# Fitting a nanobody to a Paenibacillus VOC domain-containing protein

The nanobody covers a mixed surface on its target, a VOC domain-containing protein from Paenibacillus: hydrophobic strands, neighbouring loops and an acidic stretch of helix. All structures and binding outcomes here come from computation, not measurement.

Target sequence: MMNEKEATLIKPELGGYFLYVRDLKKAIQMYCSLFEFPVKEEEVLFGHLYFMPNGIIIDSNDMEGRPIPEWLPVSLKLSTTDINTAFNYVQELGFNIVYGIDRSPIVSWFLFKDPDGNTLMMCEDHK

Starting nanobody: DVQLQASGGGSVQAGGSLRLSCVASQNISDFLLVGWYRQVPGSQRERVALIVGDRIEYAGSVEGRFTISRDNAKNSIYLQMNNLKPEDSAVYYCRAWRGREYWGQGTQVTVSS

In silico complex, binder last:
């Protein structure tokens, strides 16, 4: 067992989340619009990396020629204050609905995916 | 929560040098991205110099004149600015990124001709 006197062998905070995409420019546009961040295409690094303010790293490295998966499990959960407006908004941005709005007294949610098959959950907590 | 404190700005004549420092409130050895941006009033912040992992990127306008470095033992990021030009006058902001971005409050650099 590692000696806990060593500073932080593995930190519990996530360092970042790699979101792999094939078309970097399109993904930056879609995700910056989704989160209402300014698009700053000049901030692409090394031709393939884009660091979003919220901990997502959009990365096109090694994606050329990879087939788009038919489905993937949900890997990211997002929050909204208005599930109905969010539902329409993600579709306007070019995301596809995977599972429509499920409503309960505690939570409403839906699933959507980007052109690369990355599947996300949008949630509104009602409490 | 990470706090960044930028310092080292000031007024210099063209051709002079300044060294900016940015001290983080906690260990920065695991930050994926650290660096410096600058902003002239009325313009958007622009990238000056970044360290991303073991790679360094400079804006073309500062390459060869500015050097970014970091000292993880001191939780600090530095920008050595040599051969300063009036065009370098701006507020300089440090940025760090781990799971989200963090910004310093900025330090003013003024270069007079």
């Amino acid at each position: 067992m590692m000696n806990e006197k060593e500073a932080t062998l593995i930190k519990p905070e996530l360092g970042g989340y790699f979101l792999y995409v094939r078309d970097l420019k399109k993904a930056i546009q879609m995700y910056c619009s989704l989160f209402e961040f300014p698009v700053k295409e000049e901030e692409v690094l090394f031709g393939h990396l884009y660091f979003m303010p919220n901990g997502i790293i959009i990365d096109s490295n090694d994606m050329e020629g990879r087939p788009i998966p038919e489905w993937l499990p949900v890997s990211l959960k997002l929050s909204t204050t208005d599930i109905n407006t969010a539902f329409n908004y993600v579709q306007e941005l070019g995301f596809n609905i995977v599972y429509g709005i499920d409503r309960s007294p505690i939570v409403s949610w839906f699933l959507f995916k980007d052109p690369d098959g990355n599947t996300l959950m949008m949630c509104e907590d009602h409490k | 929560d990470v706090q960044l404190q930028a310092s080292g700005g000031g007024s210099v004549q063209a051709g002079g040098s300044l060294r900016l420092s940015c001290v983080a409130s906690q260990n920065i050895s695991d930050f994926l991205l650290v660096g410096w941006y600058r902003q002239v009033p009325g313009s958007q912040r622009e990238r000056v110099a970044l360290i991303v992992g073991d790679r360094i990127e400079y804006a073309g306008s500062v390459e060869g004149r500015f050097t970014i470095s970091r000292d993880n033992a001191k939780n600090s990021i530095y920008l050595q600015m040599n051969n300063l030009k009036p065009e370098d006058s701006a507020v300089y902001y440090c940025r760090a990124w781990r799971g989200r971005e963090y910004w310093g409050q900025g330090t003013q650099v003024t270069v007079s001709s």

Numbering runs sequentially along each chain, without an antibody scheme. Each step mutates the template, meaning the best nanobody so far.

## E101D

In CDR3, E101 rests against target P53, and their backbones share a hydrogen bond. How does shortening it to aspartate affect complex formation?

Complex formation is predicted to be essentially unaffected, so the template stays. D101 keeps these contacts, plausibly because they need little side-chain length, and binder E57 gains contact with target L45.

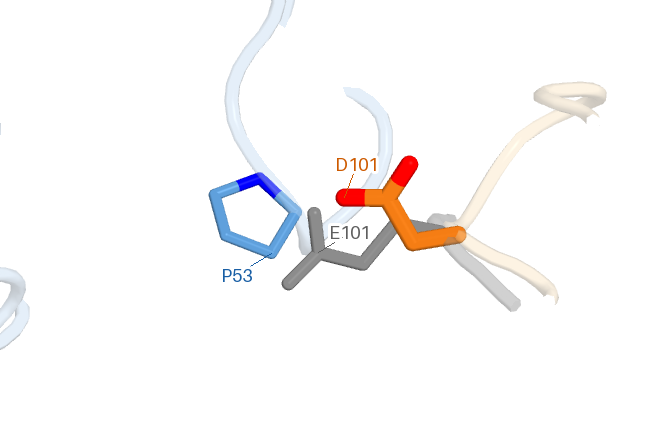
E101D beside target P53, with the old side chain gray, the new one orange and target residues blue. Dashes in these pictures mark polar contacts in a single prediction; the text counts only contacts that most of the models share.

## R95K

R95 in CDR3 forms a salt bridge with target E43. Is the lysine variant a stronger binder?

Yes, it is predicted to be stronger, and R95K enters the template. Lysine keeps the positive charge but only grazes target E43, so the contacts do not explain the gain.

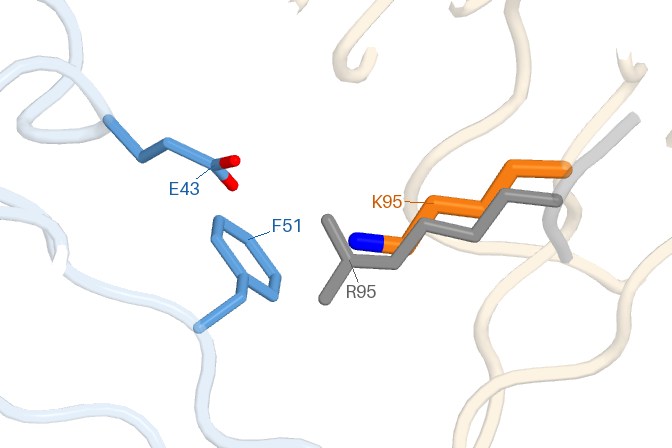
R95K with target E43 and F51.

## L33Y, I56F and G99W

L33 in CDR1 lies against target F51, binder I56 in CDR2 brushes target F46, and G99 in CDR3 makes a backbone hydrogen bond with target G15. What is expected when all three become aromatic?

Probably diminished binding, and the template stands. Y33 adds target L45, F56 remains peripheral, and W99 spreads over target L14, G16, Y17 and G55. Despite further polar gains, binder R98 loses its salt bridge to target E13, and E101 its backbone bond to target P53. The bulk may displace CDR3, though no mutation can be singled out.

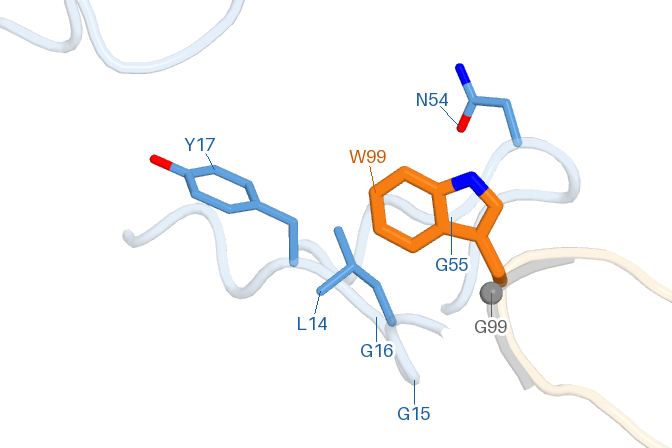
G99W among target L14, G15, G16, Y17, N54 and G55.

## G99N

G99 bonds to target G15 through its backbone. What does asparagine alone do to complex formation?

Complex formation is predicted to be disfavoured, and the template is unchanged. N99 loses that bond and merely skims target L14, G15, N54 and G55. With its present neighbours, this position may need glycine's flexibility.

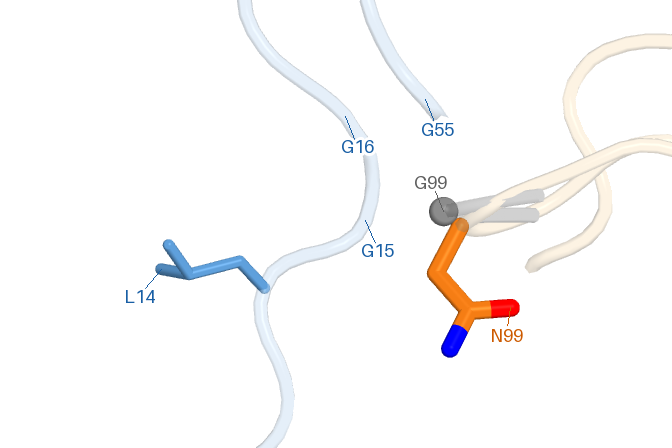
G99N with target L14, G15, G16 and G55.

## L33R

L33 meets the ring of target F51. Does arginine here make a stronger binder?

No, predicted binding is far weaker, and leucine stays. The variant has no reliable modelled placement. A likely cause is the cost of burying a charge against a hydrophobic strand.

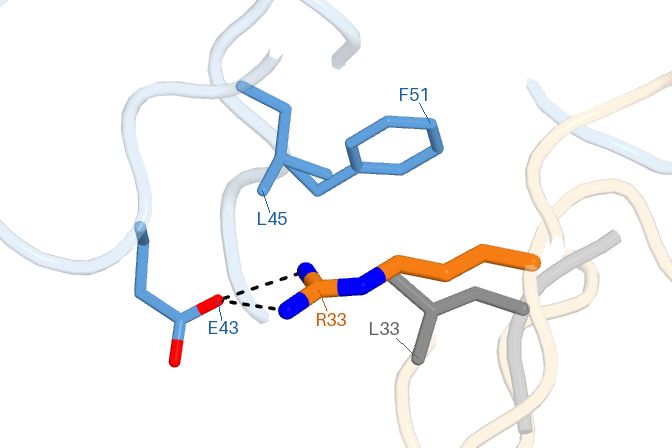
L33R near target E43, L45 and F51.

## L50K

L50 in CDR2 presses against target L45. What binding outcome is expected from lysine?

Probably much diminished binding, so the mutation is dropped. The complex is too uncertain to show contacts, but a charged amine presumably makes a poor partner for the target's leucine.

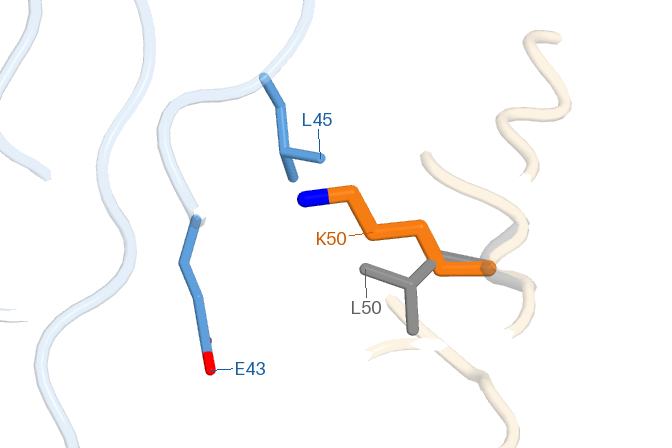
L50K laid onto the template's pose, near target E43 and L45.

## D30W, R98K and G99N

D30 in CDR1 forms a salt bridge with target K11. In CDR3, R98 pairs with target E13 and touches target G15, to which G99 bonds. How do tryptophan, lysine and asparagine, respectively, affect complex formation?

The prediction is less favourable, and the template holds. W30 lies against target K11 without a salt bridge, K98 keeps its own, and N99 touches target G15 without the backbone bond. The lost polar contacts may be responsible together.

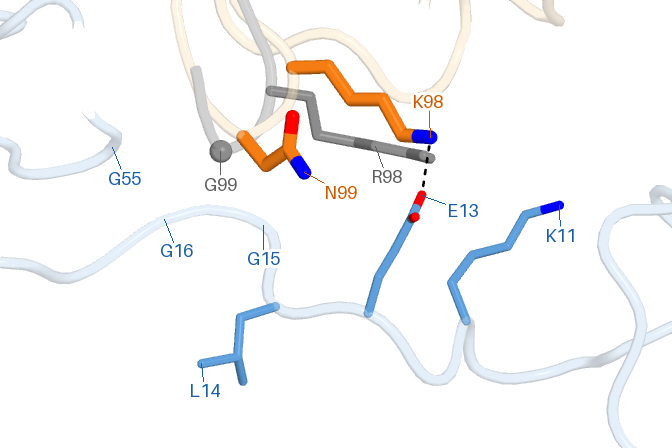
G99N and R98K with target K11, E13, L14, G15, G16 and G55.

## L50V

L50 contacts target L45. Is a variant with the smaller valine a stronger binder?

Yes, stronger binding is predicted, and L50V joins R95K in the template. V50 still reaches target L45, while new hydrogen bonds link binder R47 to the target V44 backbone, R55 to target H48, and E57 to the target F46 backbone. A compact hydrophobic residue may let this target loop settle closer.

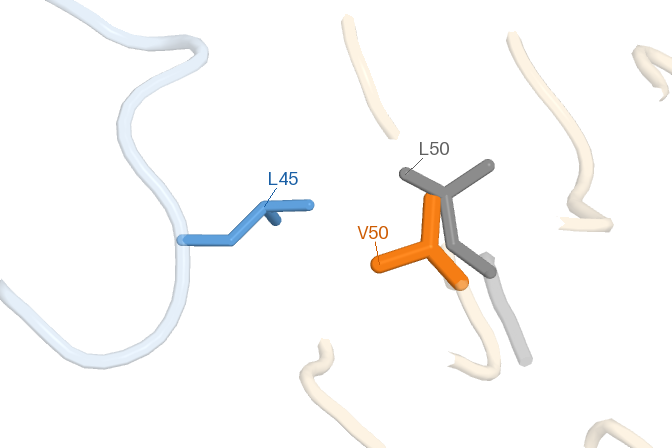
L50V beside target L45.

## L33F, V50P and R55D

L33 touches target F51 and V50 touches target L45, while R55 in CDR2 lies on target F46 and hydrogen-bonds to target H48. What is expected from phenylalanine, proline and aspartate in their places?

Probably greatly diminished binding, so none is kept. All three retain their packing, and F33 adds target L45, but the bond to target H48 disappears. Framework Y37 loses packing against target E43, R47 loses contacts with target E42 and L45, and binder E101 approaches the like-charged target E43. This suggests a broad shift with no single identifiable cause.

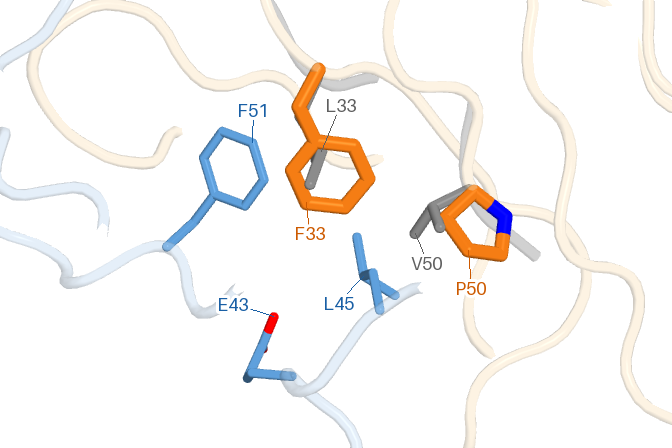
L33F and V50P with target E43, L45 and F51.

## D30S, I56M and R98V

D30 pairs with target K11, binder I56 grazes target F46, and R98 rests on target G15. How do serine, methionine and valine change complex formation?

It is predicted to be disfavoured, and the template remains. All three new residues hardly reach the target. Binder W97 gains target I56, but R47 loses its bond to target V44. Removing the salt bridge to target K11 may contribute.

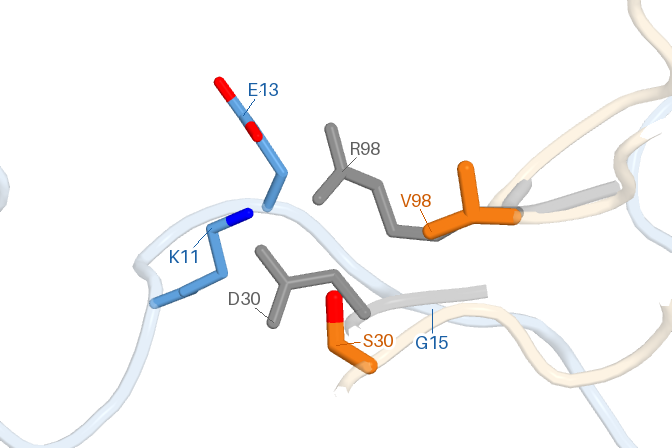
R98V and D30S with target K11, E13 and G15.

## R55W

R55 combines packing against target F46 with a hydrogen bond to target H48. Does tryptophan make a stronger binder?

No, it is predicted to be weaker, and arginine stays. W55 contacts target F46 but loses the bond, suggesting that packing supplies only part of arginine's value.

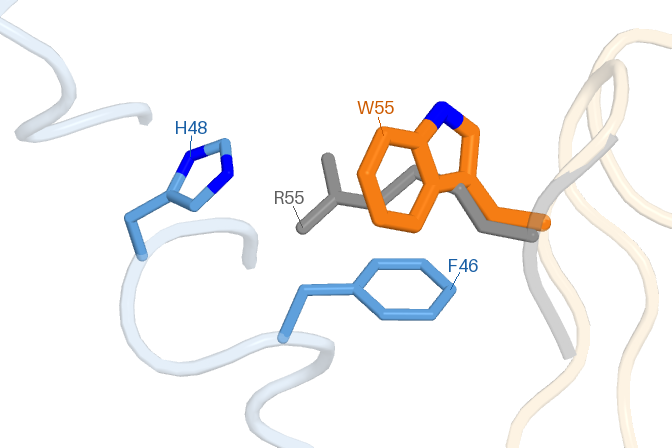
R55W with target F46 and H48.

## R55I

The same long arginine spans target F46 and H48. What is expected from a short, branched isoleucine?

Probably a large loss of binding, leaving the template as it is. I55 touches target F46, but its side chain cannot hydrogen-bond, and binder E57 loses contact with target L45. That extra disturbance may explain the steeper decline than with tryptophan.

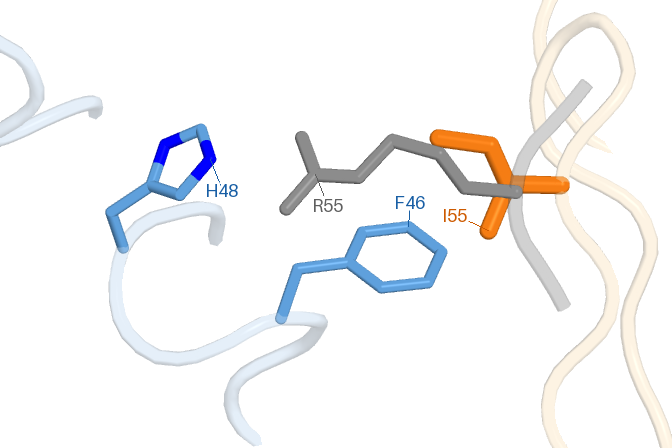
R55I with target F46 and H48.

## E57P

E57 in CDR2 sits against target L45 and F46, hydrogen-bonding to the latter's backbone. What does proline do to complex formation?

Complex formation is predicted to be strongly disfavoured, so glutamate remains. No dependable binding geometry emerges. Proline lacks a polar side chain and constrains the backbone, either of which could spoil the fit.

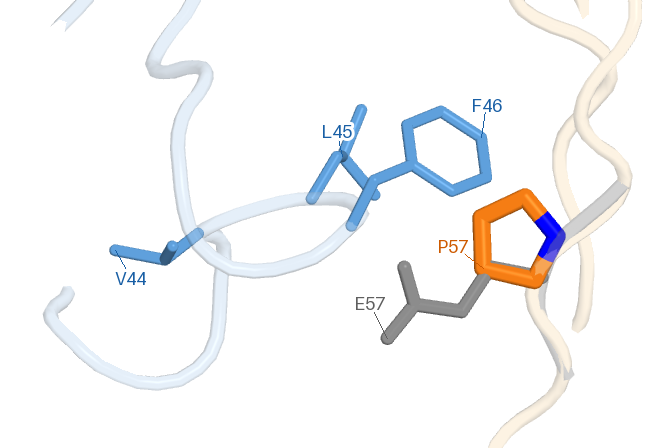
E57P laid onto the template's pose, near target V44, L45 and F46.

## V52N

V52 in CDR2 nestles against target F46 and F51. Is the asparagine variant a stronger binder?

No, it is computed to be far weaker, and valine is retained. Its placement is uncertain, but an amide beside these rings would probably shed water without finding replacement hydrogen bonds.

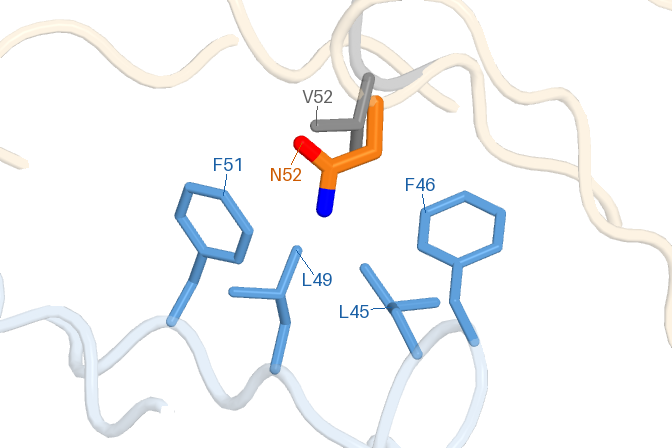
V52N laid onto the template's pose, near target L45, F46, L49 and F51.

## E101D on the current template

E101 still touches target P53 and bonds to its backbone. What is expected from aspartate now that R95K and L50V are present?

Probably diminished binding, so E101 stays. D101 keeps the packing but this time loses the backbone bond, which may be why a previously neutral mutation now carries a cost.

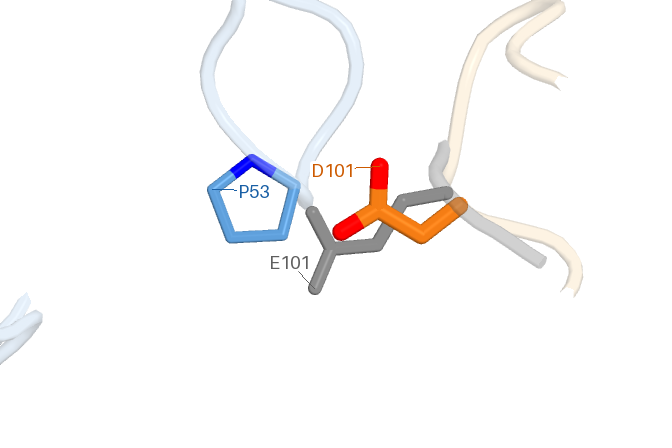
E101D beside target P53.

## V34M, G99N and R100G

V34 in CDR1 has no consistent target contact. In CDR3, G99 bonds to the backbones of target G15 and G55, and R100 brushes target P53 and G55. How do methionine, asparagine and glycine affect complex formation?

Complex formation is predicted to be favoured, and all three enter the template. N99 touches target L14 and keeps the bond to target G15, though not to G55. M34 stays off the interface, G100 remains marginal, and D30 adds packing against target K11. The neighbouring glycine may help accommodate asparagine, but no variant separates its effect from that of V34M.

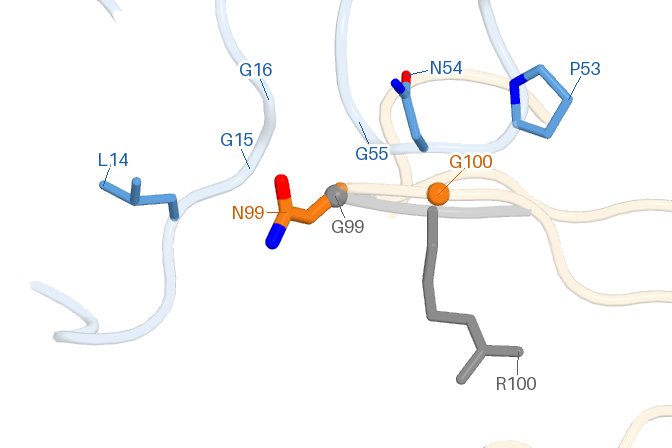
G99N and R100G with target L14, G15, G16, P53, N54 and G55.

## What this target wants

The best design carries V34M, L50V, R95K, G99N and R100G. It is predicted to bind far better than the starting nanobody, with a confidently modelled interface.

Final nanobody: DVQLQASGGGSVQAGGSLRLSCVASQNISDFLLMGWYRQVPGSQRERVAVIVGDRIEYAGSVEGRFTISRDNAKNSIYLQMNNLKPEDSAVYYCKAWRNGEYWGQGTQVTVSS

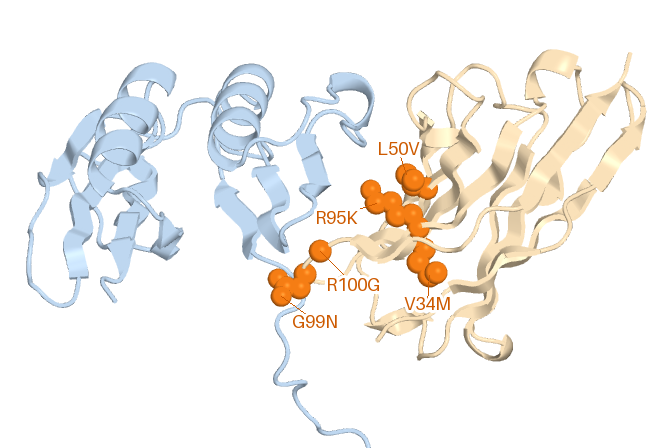
The final complex, with the target pale blue, the binder pale orange and side chains that differ from the start as orange spheres.

The predictions favour a hydrophobic centre, with binder L33, V50 and V52 covering target L45, F46 and F51. Binder L32 and W97 also meet target F51, and framework Y37 and R47 bond to the acidic helix, although none of these four is tested by mutation.

Around that centre, they favour polar partners: R55 for target H48, E57 for the target F46 backbone and, less certainly, D30 for target K11. In CDR3, they prefer lysine to arginine at 95, glutamate at 101, and a backbone at 99 that bonds to target G15. Asparagine at 99 is favoured only alongside V34M and R100G.

They argue against positive charge at binder positions 33 and 50, a polar amide at 52, hydrophobic replacements at 55 and proline at 57.